Biochemist: The target is a DUF6894 domain-containing protein from Aurantimonadaceae: MPRYYFDIEDQDDLSRDDTGIECTSRDAIRNAAVDALPDLARDLILGDEHHTIVVLVRDETGRKIYRASLTVDAAWLDGPER

The starting binder is a nanobody, numbered sequentially along its chain: EVQLVESGGGLVQPGGSLTLSCAASGFTISNYSMAWYRQAPGKKRELVAGIGIYGGTNYMDSVKGRFTISRDNAKNSVYLQMNSLRAEDTAVYYCAAGHIFSRGGPDYWGQGTLVTVSS

This is the structural model for those sequences.
């Protein structure tokens, strides 16, 4: 079974996956990466108006093959202009 | 070789406290959701408490406010503080680890530590 490694980037912090999981299809890879994002956001996004969490998937050779991200981008519309 | 080794079980009176420890070897717990399960004789194994890689916790309803799960990634260990113990808490307690991107339950299990709550 091919094994894939799911690294987490949270701003400047990288959590590298040294164990990985076996995935049998591209759909399985996508589902694993995308489905984890809401749970990661619940833990990592604490009141920030601008925050991006990235899951990077590597194959057994270390090649990056898939990227999924979740971004909070919030602003007051009636306050300071940007 | 991957191992999870529980310790701290024993005999305690109702209302007492115990701290369970789980030491992991052969992998780092950094990428793993960690959990405590328990199984009483003749009953199915049940999730007691879980802790995510960034510290988010969940508990079964009957232990909320009495049990606290914690993790120490530097020591590669997970703990369960059990307070206000009751007879119904008597069980073998298992430490378990699941990769956060995996589905289908824990990948690794400990051998268990017995907790007996009895007068």
């Amino acid at each position: 079974m091919p094994r894939y490694y799911f690294d987490i980037e949270d701003q400047d912090d990288l959590s590298r996956d040294d164990t990985g999981i076996e995935c049998t299809s591209r759909d399985a890879i996508r589902n694993a990466a995308v489905d984890a994002l809401p749970d990661l956001a619940r833990d990592l996004i604490l009141g920030d108006e601008h925050h991006t969490i990235v899951v990077l998937v590597r194959d057994e050779t270390g090649r990056k093959i898939y990227r999924a991200s979740l971004t909070v981008d919030a602003a007051w519309l009636d306050g300071p202009e940007r | 070789e991957v191992q999870l080794v529980e310790s701290g079980g024993g005999l305690v009176q109702p209302g007492g406290s115990l701290t369970l420890s789980c030491a992991a070897s052969g992998f780092t717990i950094s990428n793993y959701s960690m959990a405590w399960y328990r199984q009483a004789p003749g009953k199915k194994r049940e999730l007691v408490a879980g802790i995510g890689i960034y510290g988010g916790t969940n508990y079964m309803d009957s232990v909320k406010g009495r049990f606290t799960i914690s993790r120490d990634n530097a020591k590669n260990s997970v703990y369960l503080q059990m307070n206000s113990l009751r007879a119904e808490d008597t069980a073998v307690y298992y430490c378990a680890a699941g990769h956060i991107f995996s589905r289908g339950g824990p990948d690794y299990w400990g051998q268990g530590t017995l907790v007996t709550v009895s007068s």

Structural biologist: Every structure and every effect on binding described here comes from computation, not from measurement.

Biochemist: What does F to N at position 101, in the binder's CDR3, do?

Structural biologist: F101 nestles among the target's F6, I8, A32, A33, A36 and V55. Computed binding goes down sharply with asparagine, and the binder cannot be placed reliably. A small polar amide probably cannot replace a ring in this hydrophobic pocket between strands and helix.

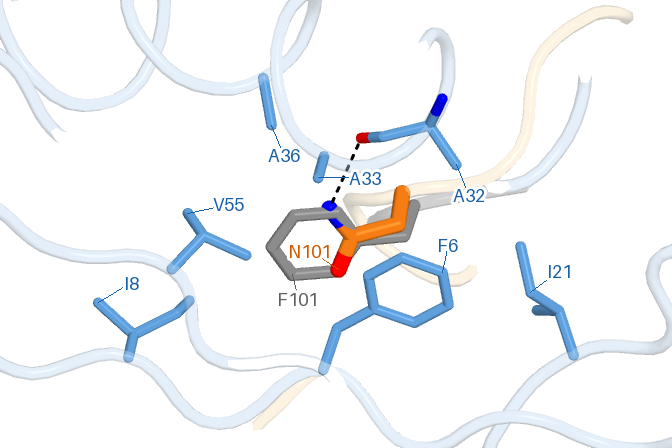
F to N at position 101, with the old side chain gray, the new one orange, and target residues including F6, I8 and A36 blue. In every panel, a dashed line is a polar contact in that particular model; the text follows the consensus of the predictions, so the two can differ.

Biochemist: And T to S at position 28, in CDR1?

Structural biologist: T28 only grazes target D18. Predicted binding is essentially unchanged. Serine makes no lasting contact, suggesting that threonine's methyl group contributes little here. T28 stays.

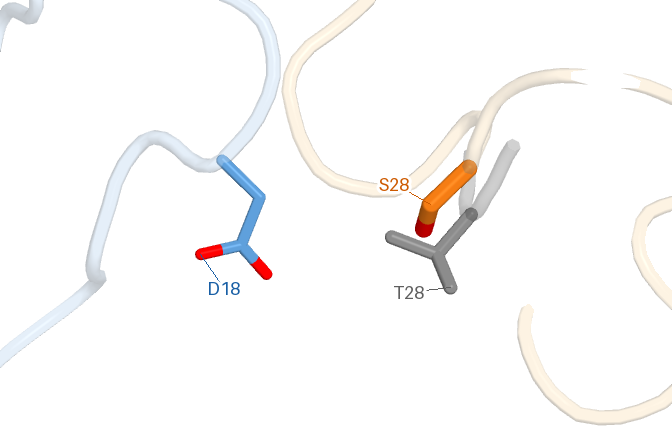
T to S at position 28, beside target D18.

Biochemist: What about G to R at position 56, in CDR2?

Structural biologist: G56 hardly reaches target D43. Computed binding goes up, making this the best design so far. Arginine forms a salt bridge with D43, rests against target R42 and hydrogen-bonds to its backbone. Its length and positive charge seem to suit this part of the helix.

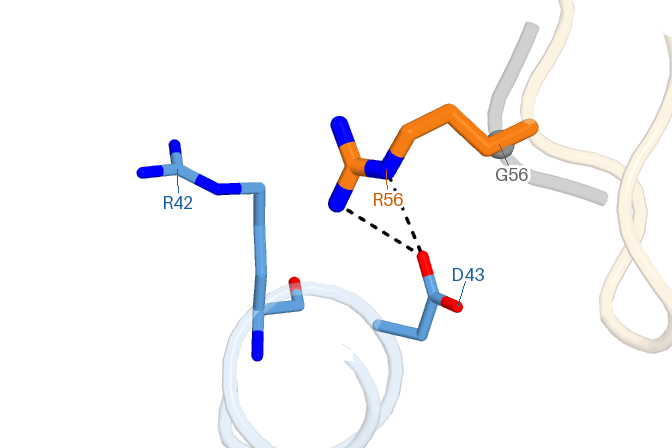
G to R at position 56, with target R42 and D43.

Biochemist: Suppose N to Y at position 31 comes with H to L at position 99?

Structural biologist: Binder N31 lies against target D17, while H99 hydrogen-bonds to D17 and touches target I21. Predicted binding is greatly reduced, and no dependable arrangement emerges. Losing histidine's hydrogen bond may matter, but this variant cannot separate the mutations.

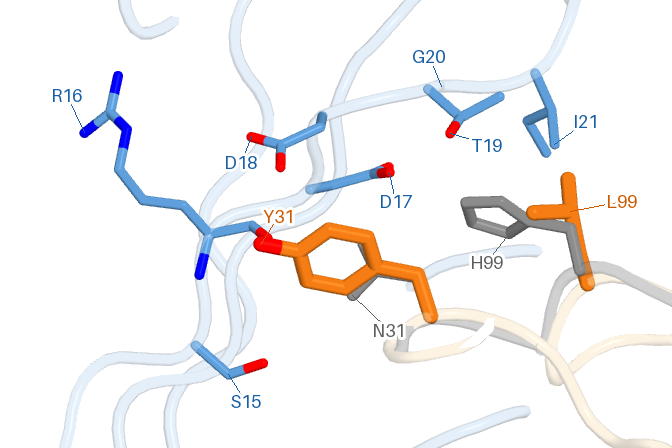
N to Y at position 31 and H to L at position 99, overlaid on the earlier pose near target D17 and I21.

Biochemist: How does F to I at position 101 fare?

Structural biologist: The ring contacts target F6, I8, A33, A36 and V55. Computed binding falls steeply, leaving the binder's placement uncertain. Since both isoleucine and asparagine fall short, the pocket probably needs phenylalanine's size and flat shape as well as its hydrophobicity.

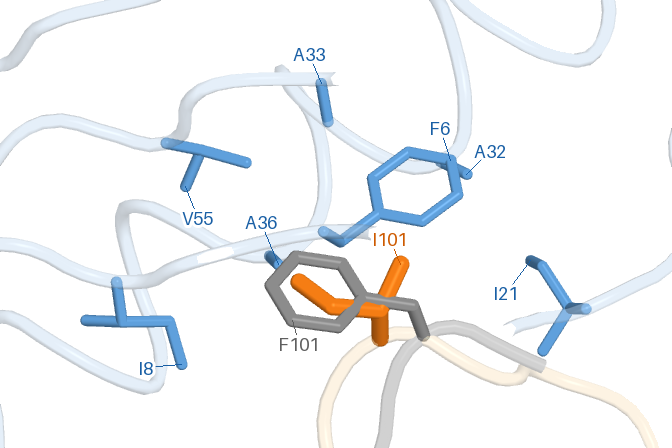
F to I at position 101, among target F6, I8, A33, A36 and V55.

Biochemist: What about N to V at position 31?

Structural biologist: N31 leans on target D17. Predicted binding is improved, and V31 joins R56 in the best design so far. Valine touches target S15 as well as D17. Nearby, binder T28 gains hydrogen bonds to target D18, and binder F27 replaces Y32 in packing against target T19. The benefit may come partly from CDR1 settling differently.

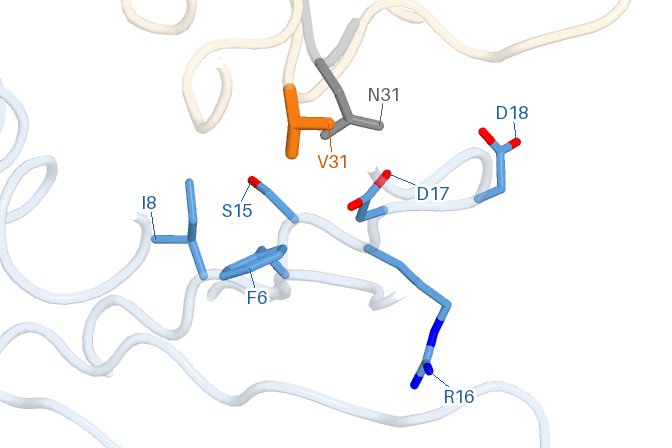
N to V at position 31, near target S15, D17 and D18.

Biochemist: And R to W at position 56?

Structural biologist: R56 makes a salt bridge with target D43, though it lies close to the target's positive R42. Computed binding goes down. Tryptophan rests on D43, and binder I53 gains contact with target L40, but this packing apparently cannot replace the charge pair.

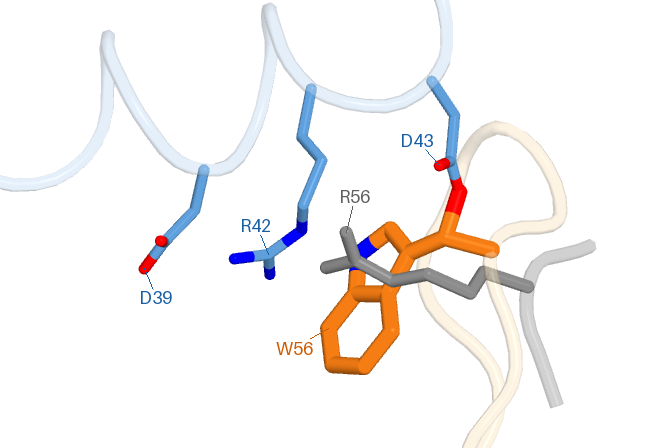
R to W at position 56, with target D39, R42 and D43.

Biochemist: What does R to F at position 56 give?

Structural biologist: This removes the same arginine from target R42 and D43, and predicted binding is reduced. Phenylalanine touches D43, while binder I53 again meets target L40. The similar behavior of both aromatics suggests that charge matters more here than bulk.

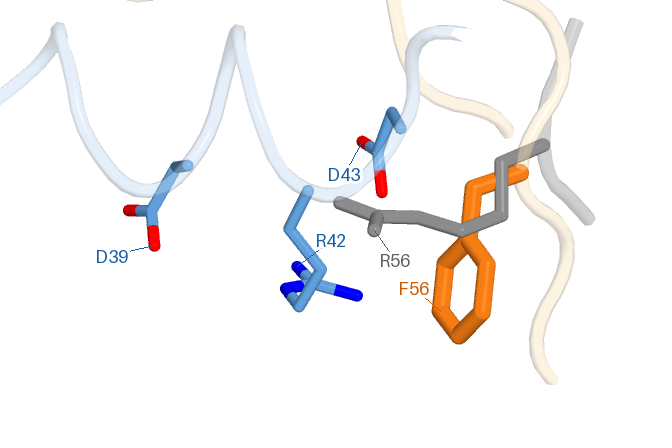
R to F at position 56, with target D39, R42 and D43.

Biochemist: How about S to A at position 30, in CDR1?

Structural biologist: S30 hydrogen-bonds to the backbone of target R16. Computed binding holds about steady, and the mutation is not kept. Alanine merely brushes R16, so that bond seems to add little, perhaps because water can substitute.

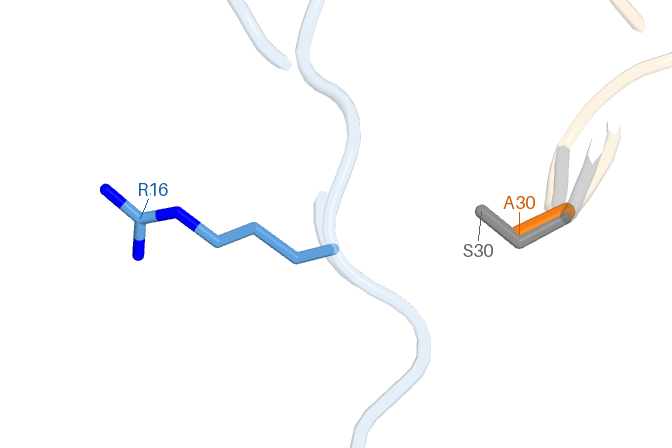
S to A at position 30, beside target R16.

Biochemist: And T to V at position 28?

Structural biologist: T28 now sits against target D18, hydrogen-bonding through both backbone and side chain. Predicted binding is reduced. Valine has a similar shape but no hydroxyl, and only skims target T19. Losing the D18 bonds probably outweighs the contacts that binder Y32 and R56 regain with target T19 and the R42 backbone.

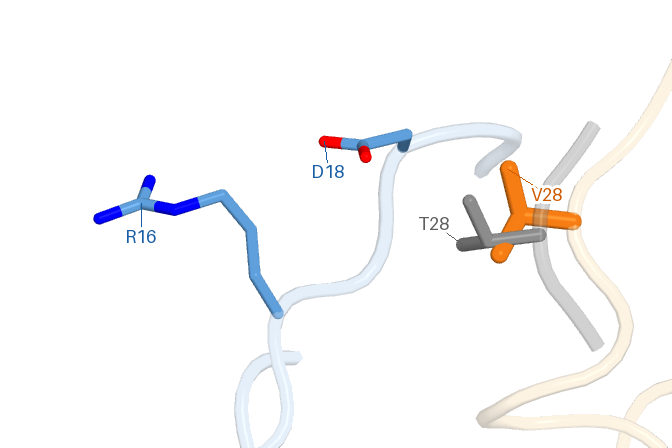
T to V at position 28, near target R16 and D18.

Biochemist: What happens with S to R at position 30 plus Y to F at position 32?

Structural biologist: Binder S30 hydrogen-bonds to the target's R16 backbone, and Y32 to target T19. Computed binding goes up, so both mutations enter the best design so far. R30 lies along target S15 and forms a salt bridge with D18, while F32 packs against T19. Binder R56 regains its bond to the target's R42 backbone, although binder T28 loses its D18 bonds and F27 leaves T19. The new charge pair is a plausible cause, but neither mutation can be credited alone.

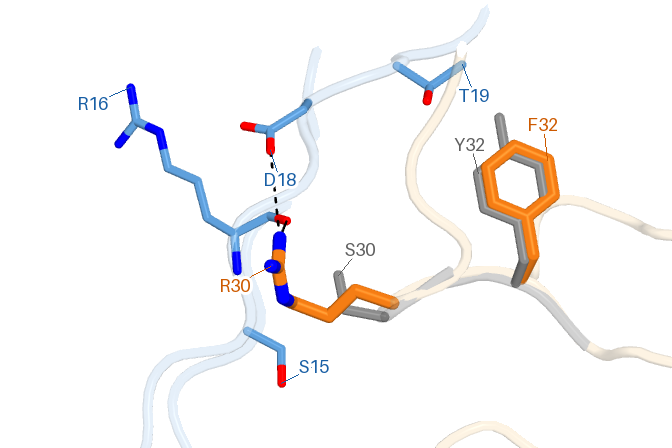
S to R at position 30 and Y to F at position 32, with target S15, R16, D18 and T19.

Biochemist: Then F to N at position 32?

Structural biologist: F32 presses against target T19. There is a large drop in computed binding, even though asparagine hydrogen-bonds to T19 and binder T28 recovers its bonds to target D18. An aromatic ring here seems worth more than those polar contacts.

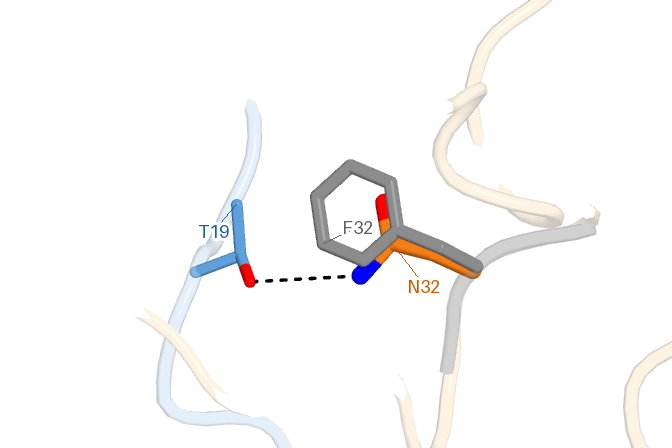
F to N at position 32, beside target T19.

Biochemist: What about Y to I at position 54, in CDR2?

Structural biologist: Y54 covers D43 and L44 on the target's helix. Predicted binding is much reduced. Isoleucine still touches D43 but loses L44, so the longer, flatter ring probably supplies hydrophobic contact that a short branched chain cannot.

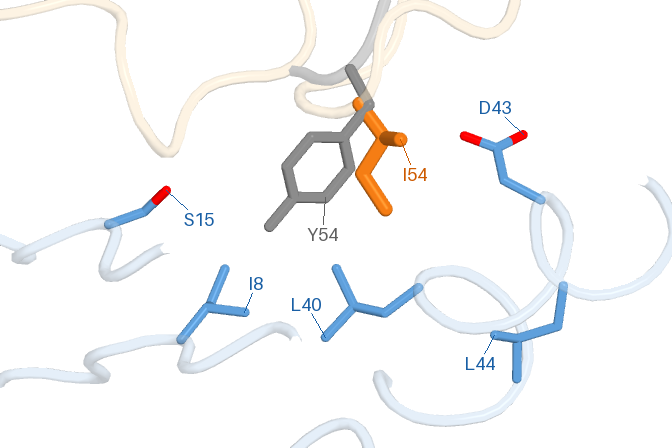
Y to I at position 54, near target L40, D43 and L44.

Biochemist: And I to W at position 53 together with R to N at position 56?

Structural biologist: Binder I53 grazes target I8 and L40, while R56 engages target R42 and D43. Computed binding goes down sharply. W53 contacts target I8, L40 and L44 and hydrogen-bonds to D43, but N56 scarcely reaches D43. The lost salt bridge likely contributes, while tryptophan's own effect remains unknown.

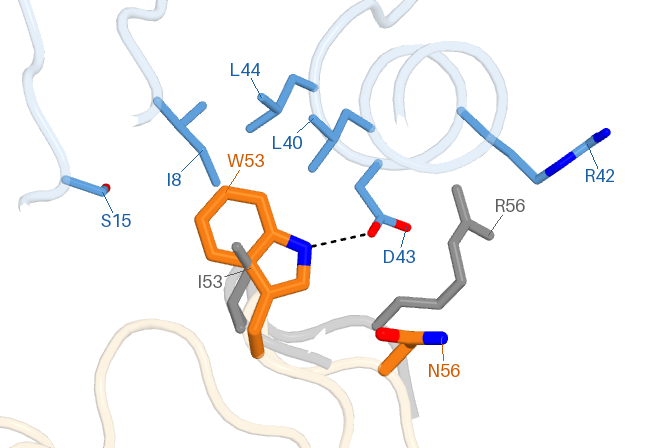
I to W at position 53 and R to N at position 56, with target I8, L40, R42, D43 and L44.

Biochemist: What does V to Y at position 31 do?

Structural biologist: V31 rests on target D17. Predicted binding is about the same, so valine stays. Tyrosine hydrogen-bonds to the backbone of target F6, I8 and S15 and also touches R16 and D17. Binder R30 gains a bond to S15, while binder H99 loses its packing against D17. The contacts don't explain the lack of gain. Still, tolerance of Y31 points toward L99 as the problem in their earlier pairing.

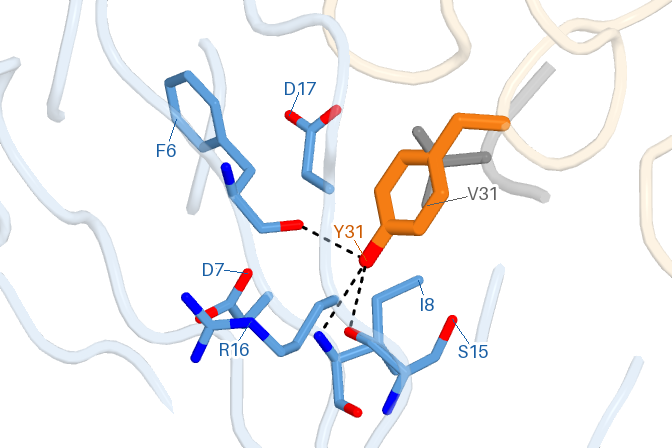
V to Y at position 31, with target F6, I8, S15, R16 and D17.

Biochemist: How about R to E at position 56 with R to K at position 103?

Structural biologist: R56 bonds to the target's R42 backbone and pairs with D43, while R103, in CDR3, has no stable partner on the target. Predicted binding is reduced. E56 puts a negative charge beside D43, and K103 just brushes target D35. Repulsion replacing attraction is the likelier cause, though the mutations come together.

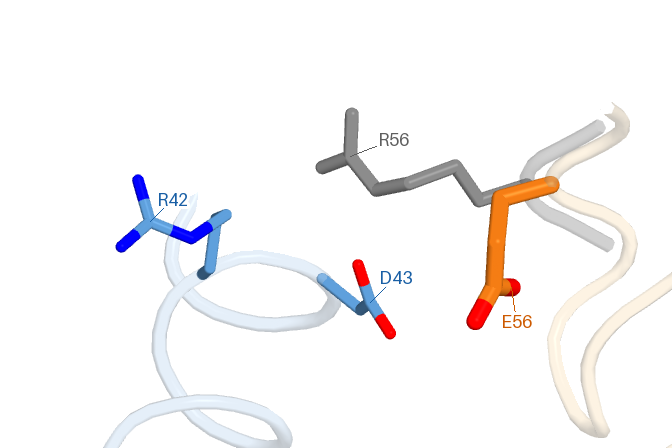
R to E at position 56, with target R42 and D43.

Biochemist: And R to T at position 103 alone?

Structural biologist: R103 makes no persistent target contact. Computed binding hardly moves, and arginine stays. Threonine finds no partner either, so this position seems peripheral. Binder R56 loses its bond to the target's R42 backbone, which suggests that bond is dispensable.

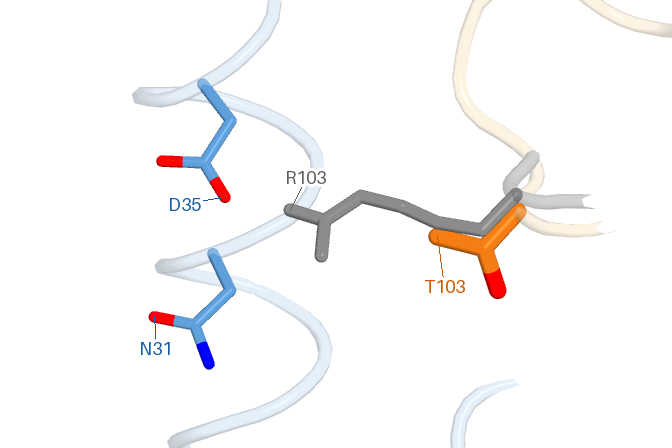
R to T at position 103, with target N31 and D35.

Biochemist: What about H to R at position 99, in CDR3?

Structural biologist: H99 fits against target D17 and I21, hydrogen-bonding to D17. Predicted binding is severely reduced, and the model settles on no trustworthy complex. Arginine could in principle pair with aspartate, but this spot probably needs histidine's compact, polar ring.

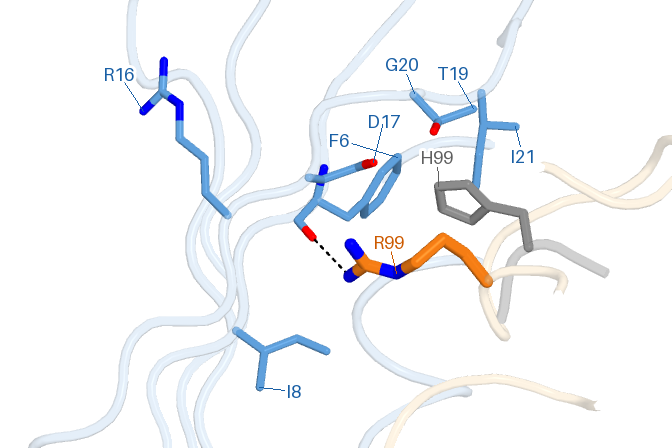
H to R at position 99, near target D17, T19 and I21.

Biochemist: And T to S at position 28 in the current background?

Structural biologist: T28 now only skims target D18 and T19. Computed binding is effectively unchanged, and threonine stays. Serine has no consistent contact. The position seems to matter mainly when it hydrogen-bonds to D18.

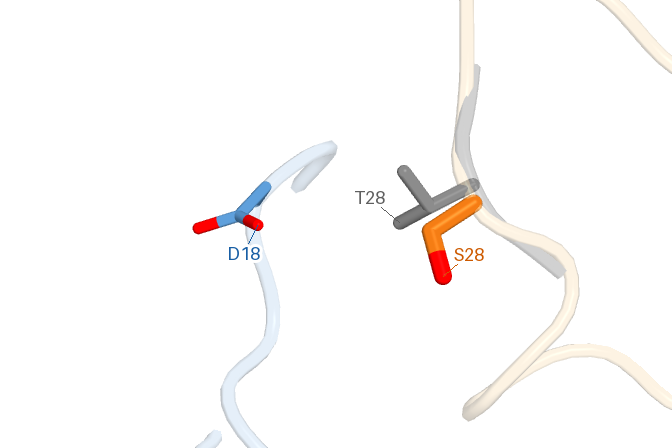
T to S at position 28, next to target D18.

Biochemist: Which design is best overall?

Structural biologist: The one carrying R30, V31, F32 and R56. Its predicted binding is greatly improved over the start, and its interface is modelled with confidence: EVQLVESGGGLVQPGGSLTLSCAASGFTIRVFSMAWYRQAPGKKRELVAGIGIYGRTNYMDSVKGRFTISRDNAKNSVYLQMNSLRAEDTAVYYCAAGHIFSRGGPDYWGQGTLVTVSS

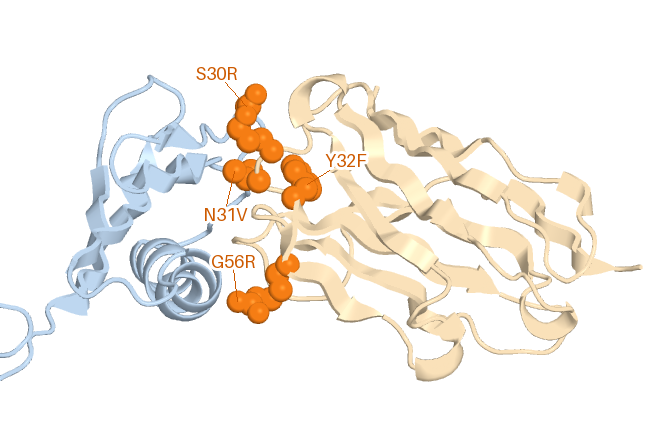
The whole final complex, with the target pale blue, the binder pale orange and side chains that differ from the start as orange spheres.

Biochemist: So what does this target want from a binder?

Structural biologist: In CDR3, the predictions favor F101 in the hydrophobic pocket around target F6, I8, A36 and V55, and H99 against target D17 and I21. In CDR2, they favor the ring of Y54 on target L44 and a long, positive R56 beside target D43. In CDR1, they favor valine or tyrosine at 31 near target D17, and R30 together with an aromatic F32, facing target D18 and T19. Binder position 103 appears tolerant, as does 28 when it is not bonded to D18.

They argue against replacing the rings at binder positions 32, 54, 99 and 101 with non-aromatic side chains, and against a neutral or negative residue at 56. Extra contacts alone are not expected to strengthen binding, especially when they cost a well-fitted ring or the salt bridge to target D43.